# Fitting a minibinder to a PAS domain

The surface covered by this binder was a mixed stretch of loops, strands and helix on a PAS domain-containing protein from Pseudomonadota. It offered greasy side chains, charged groups and exposed backbone, each calling for a different kind of partner. The binder was a helical miniprotein of 94 residues.

Target sequence: MQSFDAISTAALHGMDDAGLDALSYGVIGLDRNGLVVVYNATEAALAGLSRSRVVGGQFFDNIAQCMNNFMVAQRFEDEPELDAVIDFVLTLRMKPTPVKLRLLQTRDVPLRYVLVERDLAGR

Starting binder sequence: MSEDLERLLRMLEEEDDPLGIALAKMFAQVAKDAPKITSLSRLKDLYRDYQLVAALMRERLAEVFPDDPEIQEVAERVMDEIRRKIEEKIKENQ

Predicted starting complex, target first:
């Protein structure tokens, strides 16, 4: 199992659904038009959004507007090679939640990835 | 990073408030990114994002530090500094 900080874009792309669902962190895979292709079980459970309602949707426009900004969505448009960990606050379902996001994109993998690690300490 | 933002981060770190720390770091990112933007529509989007983060910070400080006017005053100065920077960029690109 690959850690949040060490997993590669290629490794994520090569994992099947069972492998992605076994990760302890959320995994969101987007095509280059922003449609959700991957939404692993960990993210679905912790975000409280069903995979069936998220997959095929426009992620930044319709599902996670709190990420439709410079810190997240714009980075994918500006940086064709991207690997960055940022501190962020999710406002999904109106409950502010501190997270670490890892933004992953490489030119040779067709999906953009947003990885979500929730800080369980100090809630 | 401005002196007030550094002070705010130190105060939140001393209180071990992860949500407050994350919000303050988002302010730091907004302040770092605003000078780089020349698109008016993107600046207006950034301003909307700033307003959301500011509202969350005010709610958090009122919830966790209701009797601490110093941290609330420092946070208001930080938010005011960032607001003015964004407004200046919008004016420059109209």
């Amino acid at each position: 199992m690959q850690s949040f900080d060490a997993i590669s874009t290629a490794a994520l792309h090569g994992m099947d659904d069972a492998g992605l669902d076994a990760l302890s962190y959320g995994v969101i895979g987007l095509d280059r038009n922003g449609l959700v292709v991957v939404y692993n079980a960990t993210e679905a459970a912790l975000a409280g959004l069903s995979r069936s309602r998220v997959v095929g949707g426009q992620f930044f426009d319709n599902i996670a507007q709190c990420m439709n900004n410079f810190m997240v969505a714009q980075r994918f448009e500006d940086e064709p090679e991207l690997d960055a960990v940022i501190d962020f606050v999710l406002t999904l379902r109106m409950k502010p939640t501190p997270v670490k996001l890892r933004l992953l994109q490489t030119r040779d993998v067709p999906l953009r990835y947003v990885l979500v690690e929730r800080d369980l300490a100090g809630r | 990073m401005s002196e007030d933002l550094e002070r705010l981060l130190r105060m939140l770190e001393e209180e071990d408030d992860p949500l407050g720390i994350a919000l303050a770091k988002m302010f730091a990112q907004v302040a770092k990114d605003a000078p780089k933007i020349t698109s008016l529509s993107r600046l207006k989007d950034l301003y909307r994002d700033y307003q959301l983060v500011a509202a969350l910070m005010r709610e958090r400080l009122a919830e966790v530090f209701p009797d601490d006017p110093e941290i609330q005053e420092v946070a208001e100065r930080v938010m005011d500094e960032i607001r003015r920077k964004i407004e200046e960029k919008i004016k420059e690109n109209q």

All structures and binding effects described here were computed, and none was measured. Each round made one or more mutations in the template, meaning the best design so far, and compared the result with it. Mutated residues always belong to the binder.

## The third helix and the loop before it

The first round changed Asp45 to Lys and Leu52 to Tyr, both in helix 3. Predicted affinity for the target, with the starting design as reference, increased greatly. The starting binder could not be placed on the target with any certainty. Now Lys45 hydrogen-bonded to the backbone of target Asn68, and Tyr52 rested against target Thr91. Lysine can donate a hydrogen bond to a backbone carbonyl, which aspartate normally cannot, and tyrosine offers a broad ring for packing. Either may have settled the binder, and the pair became the template.

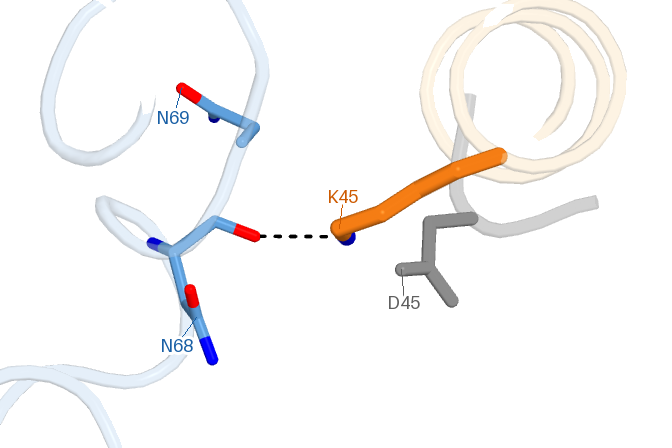
Asp45 to Lys near target Asn68 and Asn69, with the old side chain in gray, the new one in orange and target residues in blue. In every panel, a dashed line is a polar contact in that particular model; the discussion ignores those that don't recur across predictions.

Round 2 evaluated Ile37 to Phe, in the loop between helices 2 and 3, and the result was a tighter predicted binder than the template. Ile37 had found no lasting partner, whereas Phe37 lay against target Phe70. The longer, flat side chain probably reached an aromatic surface that isoleucine covered poorly. Phe37 was carried forward.

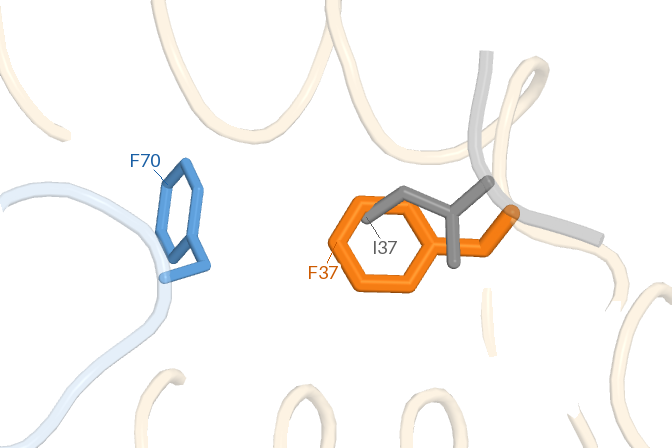
Ile37 to Phe beside target Phe70.

## The second helix and the target's strands

Round 3 paired Pro18 to Lys with Leu19 to Glu, near the start of helix 2. Relative to the template, modelled affinity was lowered. Pro18 had only grazed target Pro98 and Asp119, and Lys18 leaned on target Gly122 instead. Glu19 kept leucine's neighbors, target Val89, Pro96 and Pro98, but brought a charge to that nonpolar patch, a plausible cost. Farther away, binder Asp49 gained a hydrogen bond to the backbone of target Phe70, while Lys45 lost its own to Asn68. Neither mutation was kept.

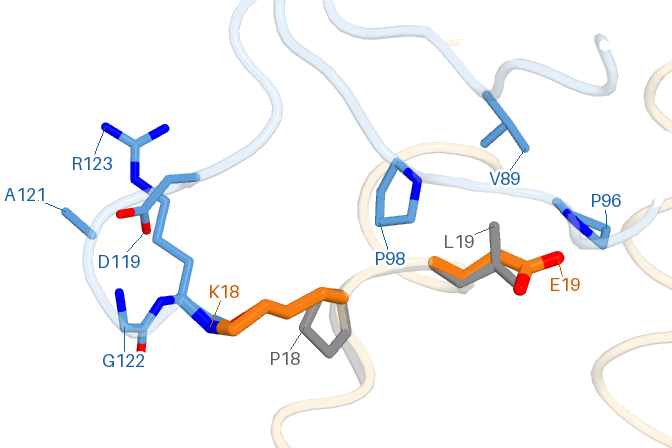
Leu19 to Glu and Pro18 to Lys, with target Val89, Pro96, Pro98, Asp119 and Gly122.

After Gln29 to Tyr in round 4, farther along helix 2, the computed affinity was about the same. Gln29 had touched target Phe70 and Met71. Tyrosine retained both, reached target Ile86 and hydrogen-bonded to the backbone of target Asp87. A ring tipped with a hydroxyl suits such a mixed site, yet the extra contacts brought no clear gain, and the template stayed as it was.

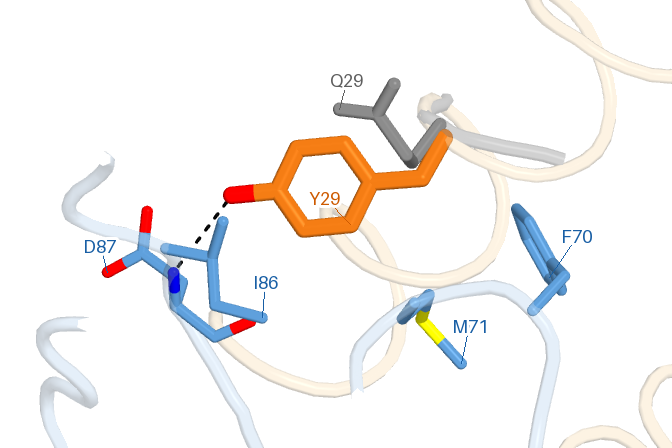
Gln29 to Tyr among target Phe70, Met71, Ile86 and Asp87.

Predicted affinity following Leu19 to Val, in round 5, was roughly maintained. Valine met the same target residues as leucine, Val89, Pro96 and Pro98, suggesting that a smaller hydrophobic group could serve this patch. Elsewhere, binder Asp49 gained its hydrogen bond to the target backbone, while Gln29 and Lys45 lost contacts. The template kept Leu19.

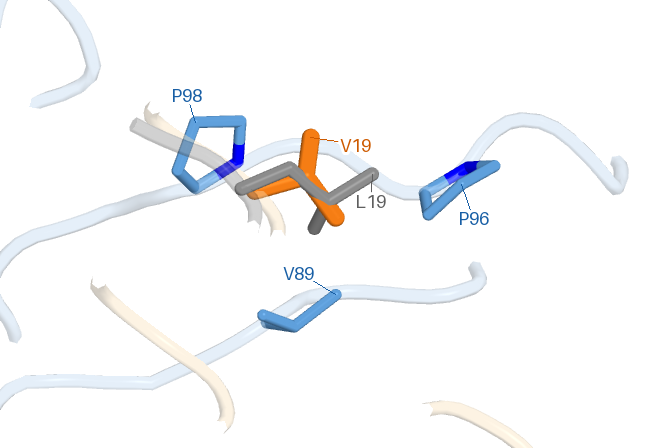
Leu19 to Val against target Val89, Pro96 and Pro98.

Round 6 evaluated Pro18 to Lys and Ala34 to Val in helix 2, with Val53 to Ile in helix 3, and gave a tighter modelled binder than the template. Where proline had made only glancing contact, Lys18 formed a salt bridge with target Asp119. Positions 34 and 53 had no persistent contact before or after. The charge pair was the most visible explanation, although the other mutations could have acted through the binder's own packing. Lys18's presence in round 3 also made Glu19 the likelier liability there. All three mutations entered the template.

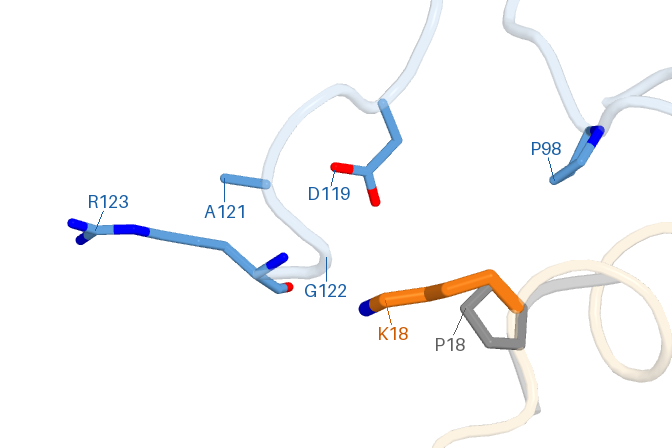
Pro18 to Lys near target Pro98 and Asp119.

## Both helices and the edges of the site

Round 7 combined Lys18 to Glu with Leu56 to Tyr. Relative to the template, expected affinity was sharply lowered. Lys18 had paired with target Asp119, and Leu56, in helix 3, had rested on target Thr91, but the new binder had no reliable placement at all. Glutamate may have been repelled by Asp119, and tyrosine may have crowded Thr91. Their effects could not be separated, and both were discarded.

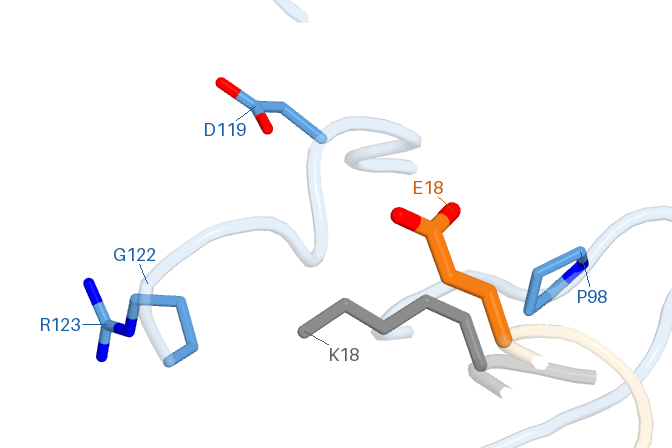
Lys18 to Glu, with target Pro98, Asp119 and Arg123.

After Leu19 to Val, Gln29 to Tyr and Pro35 to Gly in helix 2, plus Arg48 to Gly in helix 3, the predicted affinity in round 8 was higher. Val19 preserved leucine's contacts. Gln29 had touched only target Met71 in this template, and Tyr29 added Phe70, Ile86 and the hydrogen bond to the Asp87 backbone. Neither glycine engaged the target steadily, nor had the residues they replaced.

The rest of the interface shifted too. Binder Asp49 settled against target Phe70 and bonded to its backbone, and Lys18 gained contact with target Pro98, while binder Ala22, Asp33 and Tyr52 gave up some packing. Val19 and Tyr29 had each been neutral alone on an earlier template, so the gain may have come from their combination, their new background or the glycines. All four were carried forward.

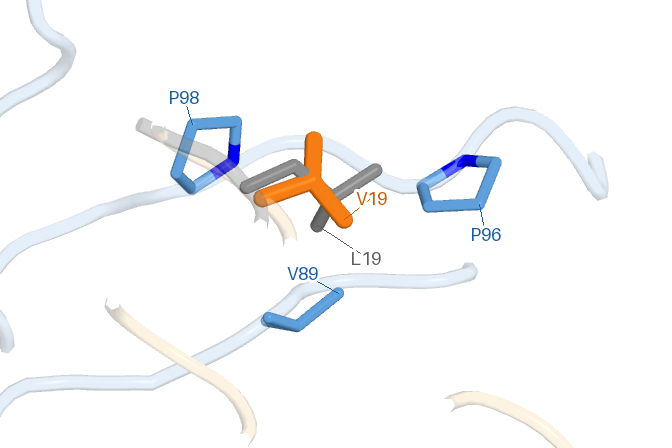
Leu19 to Val with target Val89, Pro96 and Pro98.

Modelled affinity decreased following round 9's mutations: Lys18 to Arg, Leu23 to Phe and Asp33 to Thr in helix 2, and Arg42 to Gln in helix 3. Arg18 formed a salt bridge with target Asp119 but no longer lay on Pro98. Phe23 met target Val89 as leucine had, and Thr33 lost a faint contact with target Phe70. Neutral Gln42 could not reproduce arginine's salt bridge with target Asp78, and it also left target Gln74. Binder Lys25 and Tyr29 both lost their bonds to target Asp87. These lost polar links plausibly outweighed the new one, and the template was unchanged.

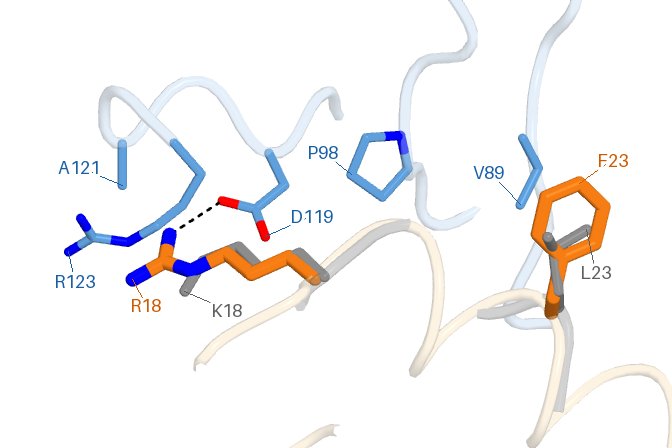
Lys18 to Arg and Leu23 to Phe, with target Val89, Pro98 and Asp119.

## Around the target's Phe70 loop

Round 10 evaluated Val30 to Ile in helix 2, Phe37 to Ile and Arg42 to Leu, producing a much looser predicted binder than the template. Val30 had touched target Phe70, and Ile30 did not, although Ile37 still reached that ring. Leu42 stayed against target Gln74 but had no charge to offer Asp78. Binder Tyr29 traded its hold on target Ile86 and Asp87 for a hydrogen bond to Arg75. Thinner coverage of Phe70 and the missing salt bridge probably both mattered. None of the mutations was kept.

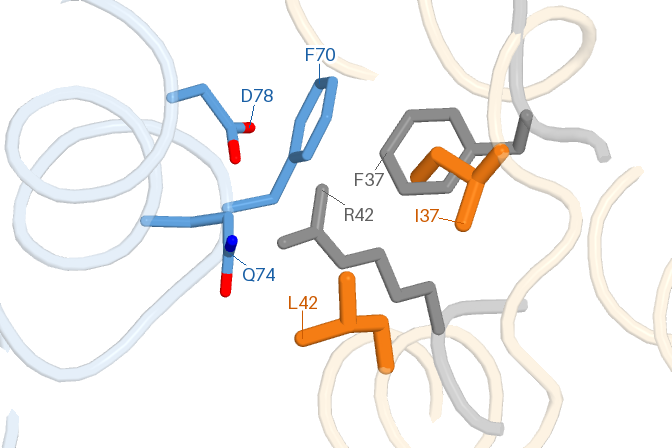
Arg42 to Leu and Phe37 to Ile, with target Phe70, Gln74 and Asp78.

Round 11 brought Met26 to Leu, Val30 to Tyr and Asp33 to His in helix 2, along with Lys45 to Ser. Relative to the template, computed affinity was greatly lowered, and no dependable binding position emerged. Flexible Met26 had nestled among target Met71, Phe88 and Val89, where branched leucine may have fitted poorly. Tyrosine was far bulkier than the valine beside target Phe70, and serine was probably too short for lysine's bond to the Asn68 backbone. Asp33 had been only a marginal contact. With so many suspects, no single cause could be assigned, and the set was dropped.

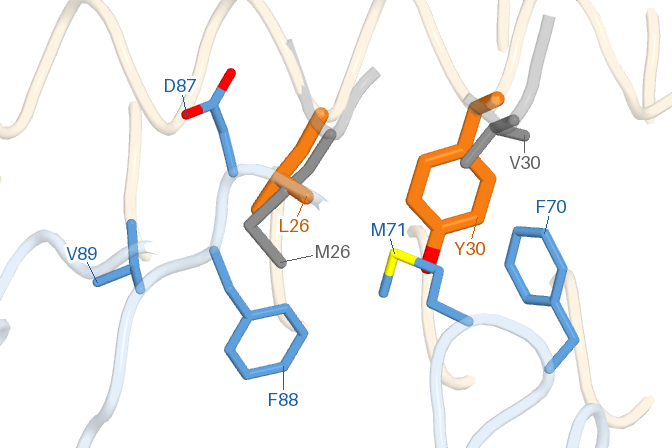
Met26 to Leu and Val30 to Tyr, with target Phe70, Met71, Phe88 and Val89.

## Across the binder's helices and loop

After round 12 changed Phe27 to Leu in helix 2, Ser39 to Glu in the loop and Leu61 to Val in helix 3, expected affinity was about the same. None of these positions held the target before or after, which fitted the lack of effect. Binder Asp33 moved against target Phe70 without evident benefit, and the template was retained.

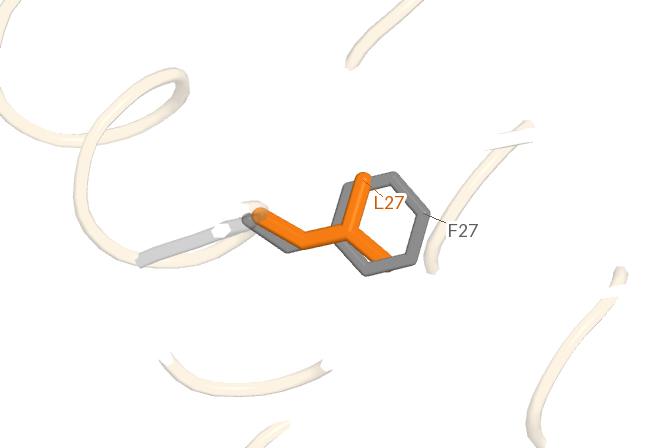
Phe27 to Leu, with no target residue near enough to be drawn.

Predicted affinity following Val19 to Asp, Leu23 to Val and Asp33 to Glu, in round 13, decreased steeply. Val19 and Leu23 had together covered target Val89, with Val19 also on Pro96 and Pro98, while Asp33 had skimmed Phe70. The mutant could no longer be positioned with confidence. Burying aspartate on a nonpolar patch costs it its surrounding water, and shortening the neighboring leucine may have compounded the problem. The template stood.

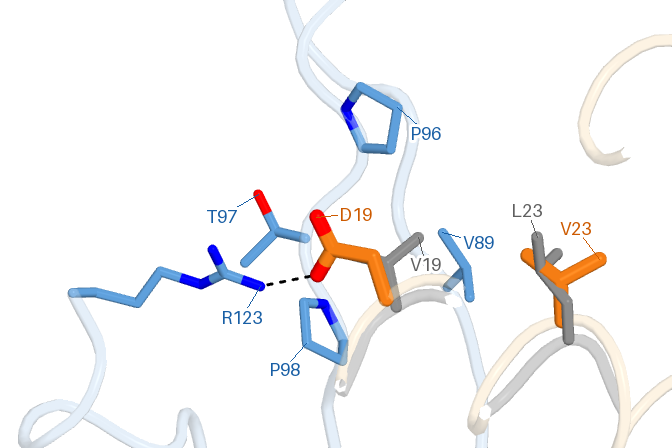
Val19 to Asp and Leu23 to Val, with target Val89, Pro96 and Pro98.

Round 14 evaluated Ala22 to Val, Lys25 to Glu and Asp33 to Glu in helix 2, with Tyr52 to Arg in helix 3, and yielded a far looser modelled binder. It sat differently on the target, and none of the four new residues made a lasting contact. In the template, Lys25 had formed a salt bridge with target Asp87, and Tyr52 a hydrogen bond with target Thr91. Ala22 had lain just within reach of target Phe88, Val89 and Pro98, and Asp33 of Phe70. Reversing the charge opposite Asp87, or adding bulk at position 22, could have dislodged the helix. The mutations were set aside.

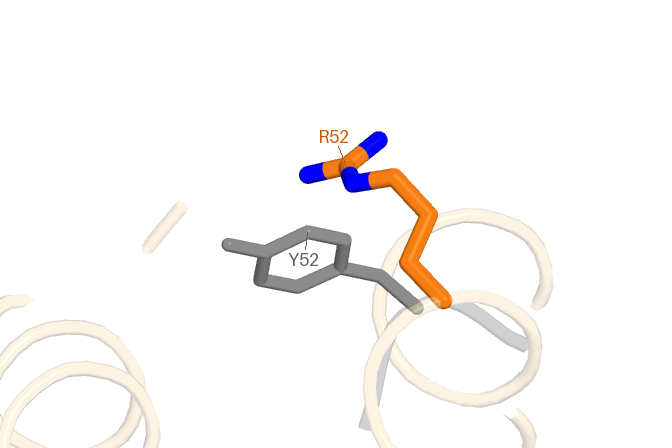
Tyr52 to Arg, with the old binder laid onto the new pose and no target residue close enough to be drawn.

## The target's Phe70 and the patches flanking it

Round 15 joined Phe37 to Val with Asp49 to Ser, in helix 3. Relative to the template, predicted affinity was lowered. Val37 still touched target Phe70, though with a smaller side chain. Ser49 preserved the hydrogen bond to the Phe70 backbone but lost aspartate's packing against target Asn69 and Phe70. Binder Val30 also left Phe70, and Lys25 and Tyr29 released target Asp87. New hydrogen bonds to target Gln74 and Arg75 apparently did not compensate for the looser enclosure of the ring. Both mutations were dropped.

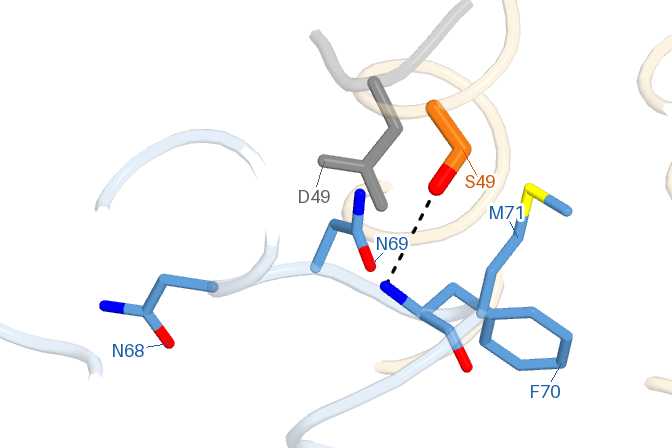
Asp49 to Ser beside target Asn68, Asn69, Phe70 and Met71.

After Leu23 to Trp and Arg42 to Lys in round 16, the computed affinity was much lower. Trp23 kept target Val89 and added Pro96, while Lys42 kept the salt bridge with target Asp78 but lost contact with Gln74. Meanwhile binder Met26 came off Val89, and both Tyr29 and Phe37 came off Phe70. The large indole may have propped the helix away from the target, although a cost from lysine could not be excluded. The template was unchanged.

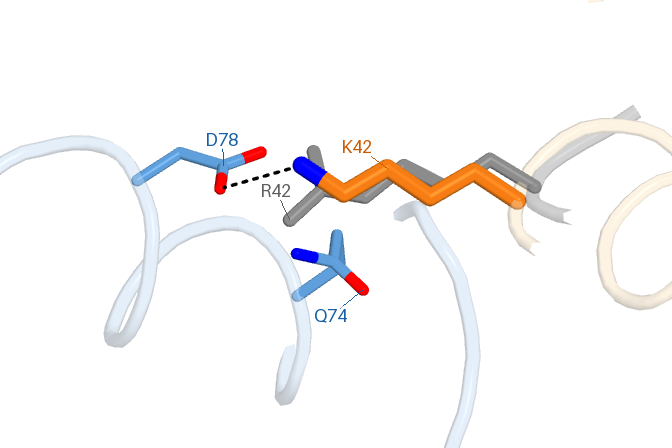
Arg42 to Lys with target Gln74 and Asp78.

Expected affinity following Val19 to Glu and Phe37 to Leu, in round 17, decreased. Glu19 remained against target Val89 and Pro98 but lost Pro96, and Leu37 had no regular contact with target Phe70. Both echoed earlier observations, an acid on the nonpolar patch and a missing aromatic partner for Phe70, so either could have contributed. Neither was adopted.

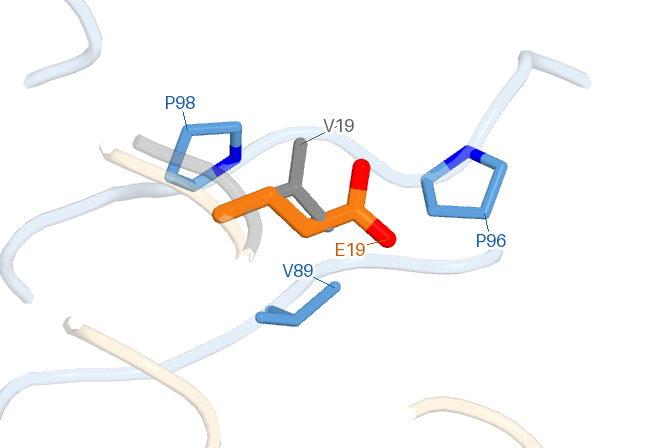
Val19 to Glu against target Val89, Pro96 and Pro98.

Round 18 evaluated Phe37 to Ile with Ile53 to Pro, and the result was a much looser predicted binder than the template. Ile37 lost target Phe70, and Pro53 lost a slight contact with target Met71. Proline lacks the backbone amide hydrogen that a helix needs, so it may also have distorted helix 3. Binder Tyr29 let go of target Ile86 and Asp87, and fresh packing by Lys45 and Tyr52 apparently did not make up the difference. These mutations were not kept.

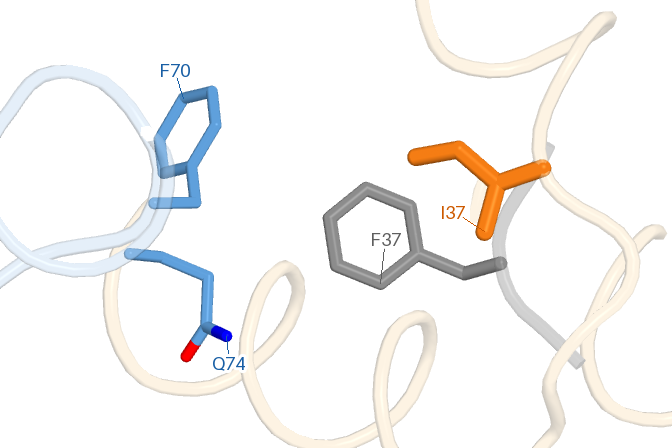
Phe37 to Ile near target Phe70 and Gln74.

## The whole interface

The best design was the template from round 8. It had a confidently modelled interface and was predicted to bind far better than the start. It carried Lys18, Val19, Tyr29, Val34, Gly35, Phe37, Lys45, Gly48, Tyr52 and Ile53.

Final binder sequence: MSEDLERLLRMLEEEDDKVGIALAKMFAYVAKDVGKFTSLSRLKKLYGDYQYIAALMRERLAEVFPDDPEIQEVAERVMDEIRRKIEEKIKENQ

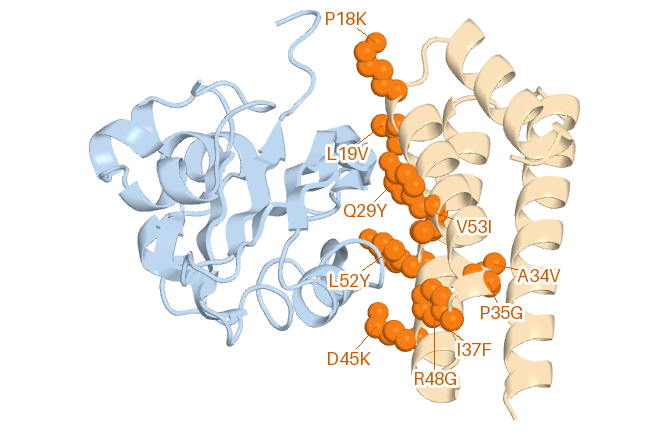
The final complex, with the target in pale blue, the binder in pale orange and side chains that differ from the start as orange spheres.

The predictions favored a binder that surrounded target Phe70, using Tyr29, Val30, Phe37, Leu46 and Asp49. The aromatic ring at position 37 had the firmest support, since it alone improved predicted binding as a single mutation. A second hydrophobic area, around target Phe88, Val89, Pro96 and Pro98, was served by moderately sized nonpolar side chains: leucine or valine at binder position 19, leucine at 23 and methionine at 26.

Around these patches, the predictions favored positive charges facing the target's acids, with Lys18 by Asp119, Lys25 by Asp87 and Arg42 by Asp78. Binder Tyr29, Lys45 and Asp49 supplied hydrogen bonds to the target backbone, while Tyr52 and Leu56 met target Thr91.

The predictions argued against acids at binder positions 18, 19 and 25, large aromatics at 23 and 30, smaller side chains at 37, replacement of Arg42, and proline within helix 3. Those warnings came largely from combined mutations, so each remained an inference about its own position.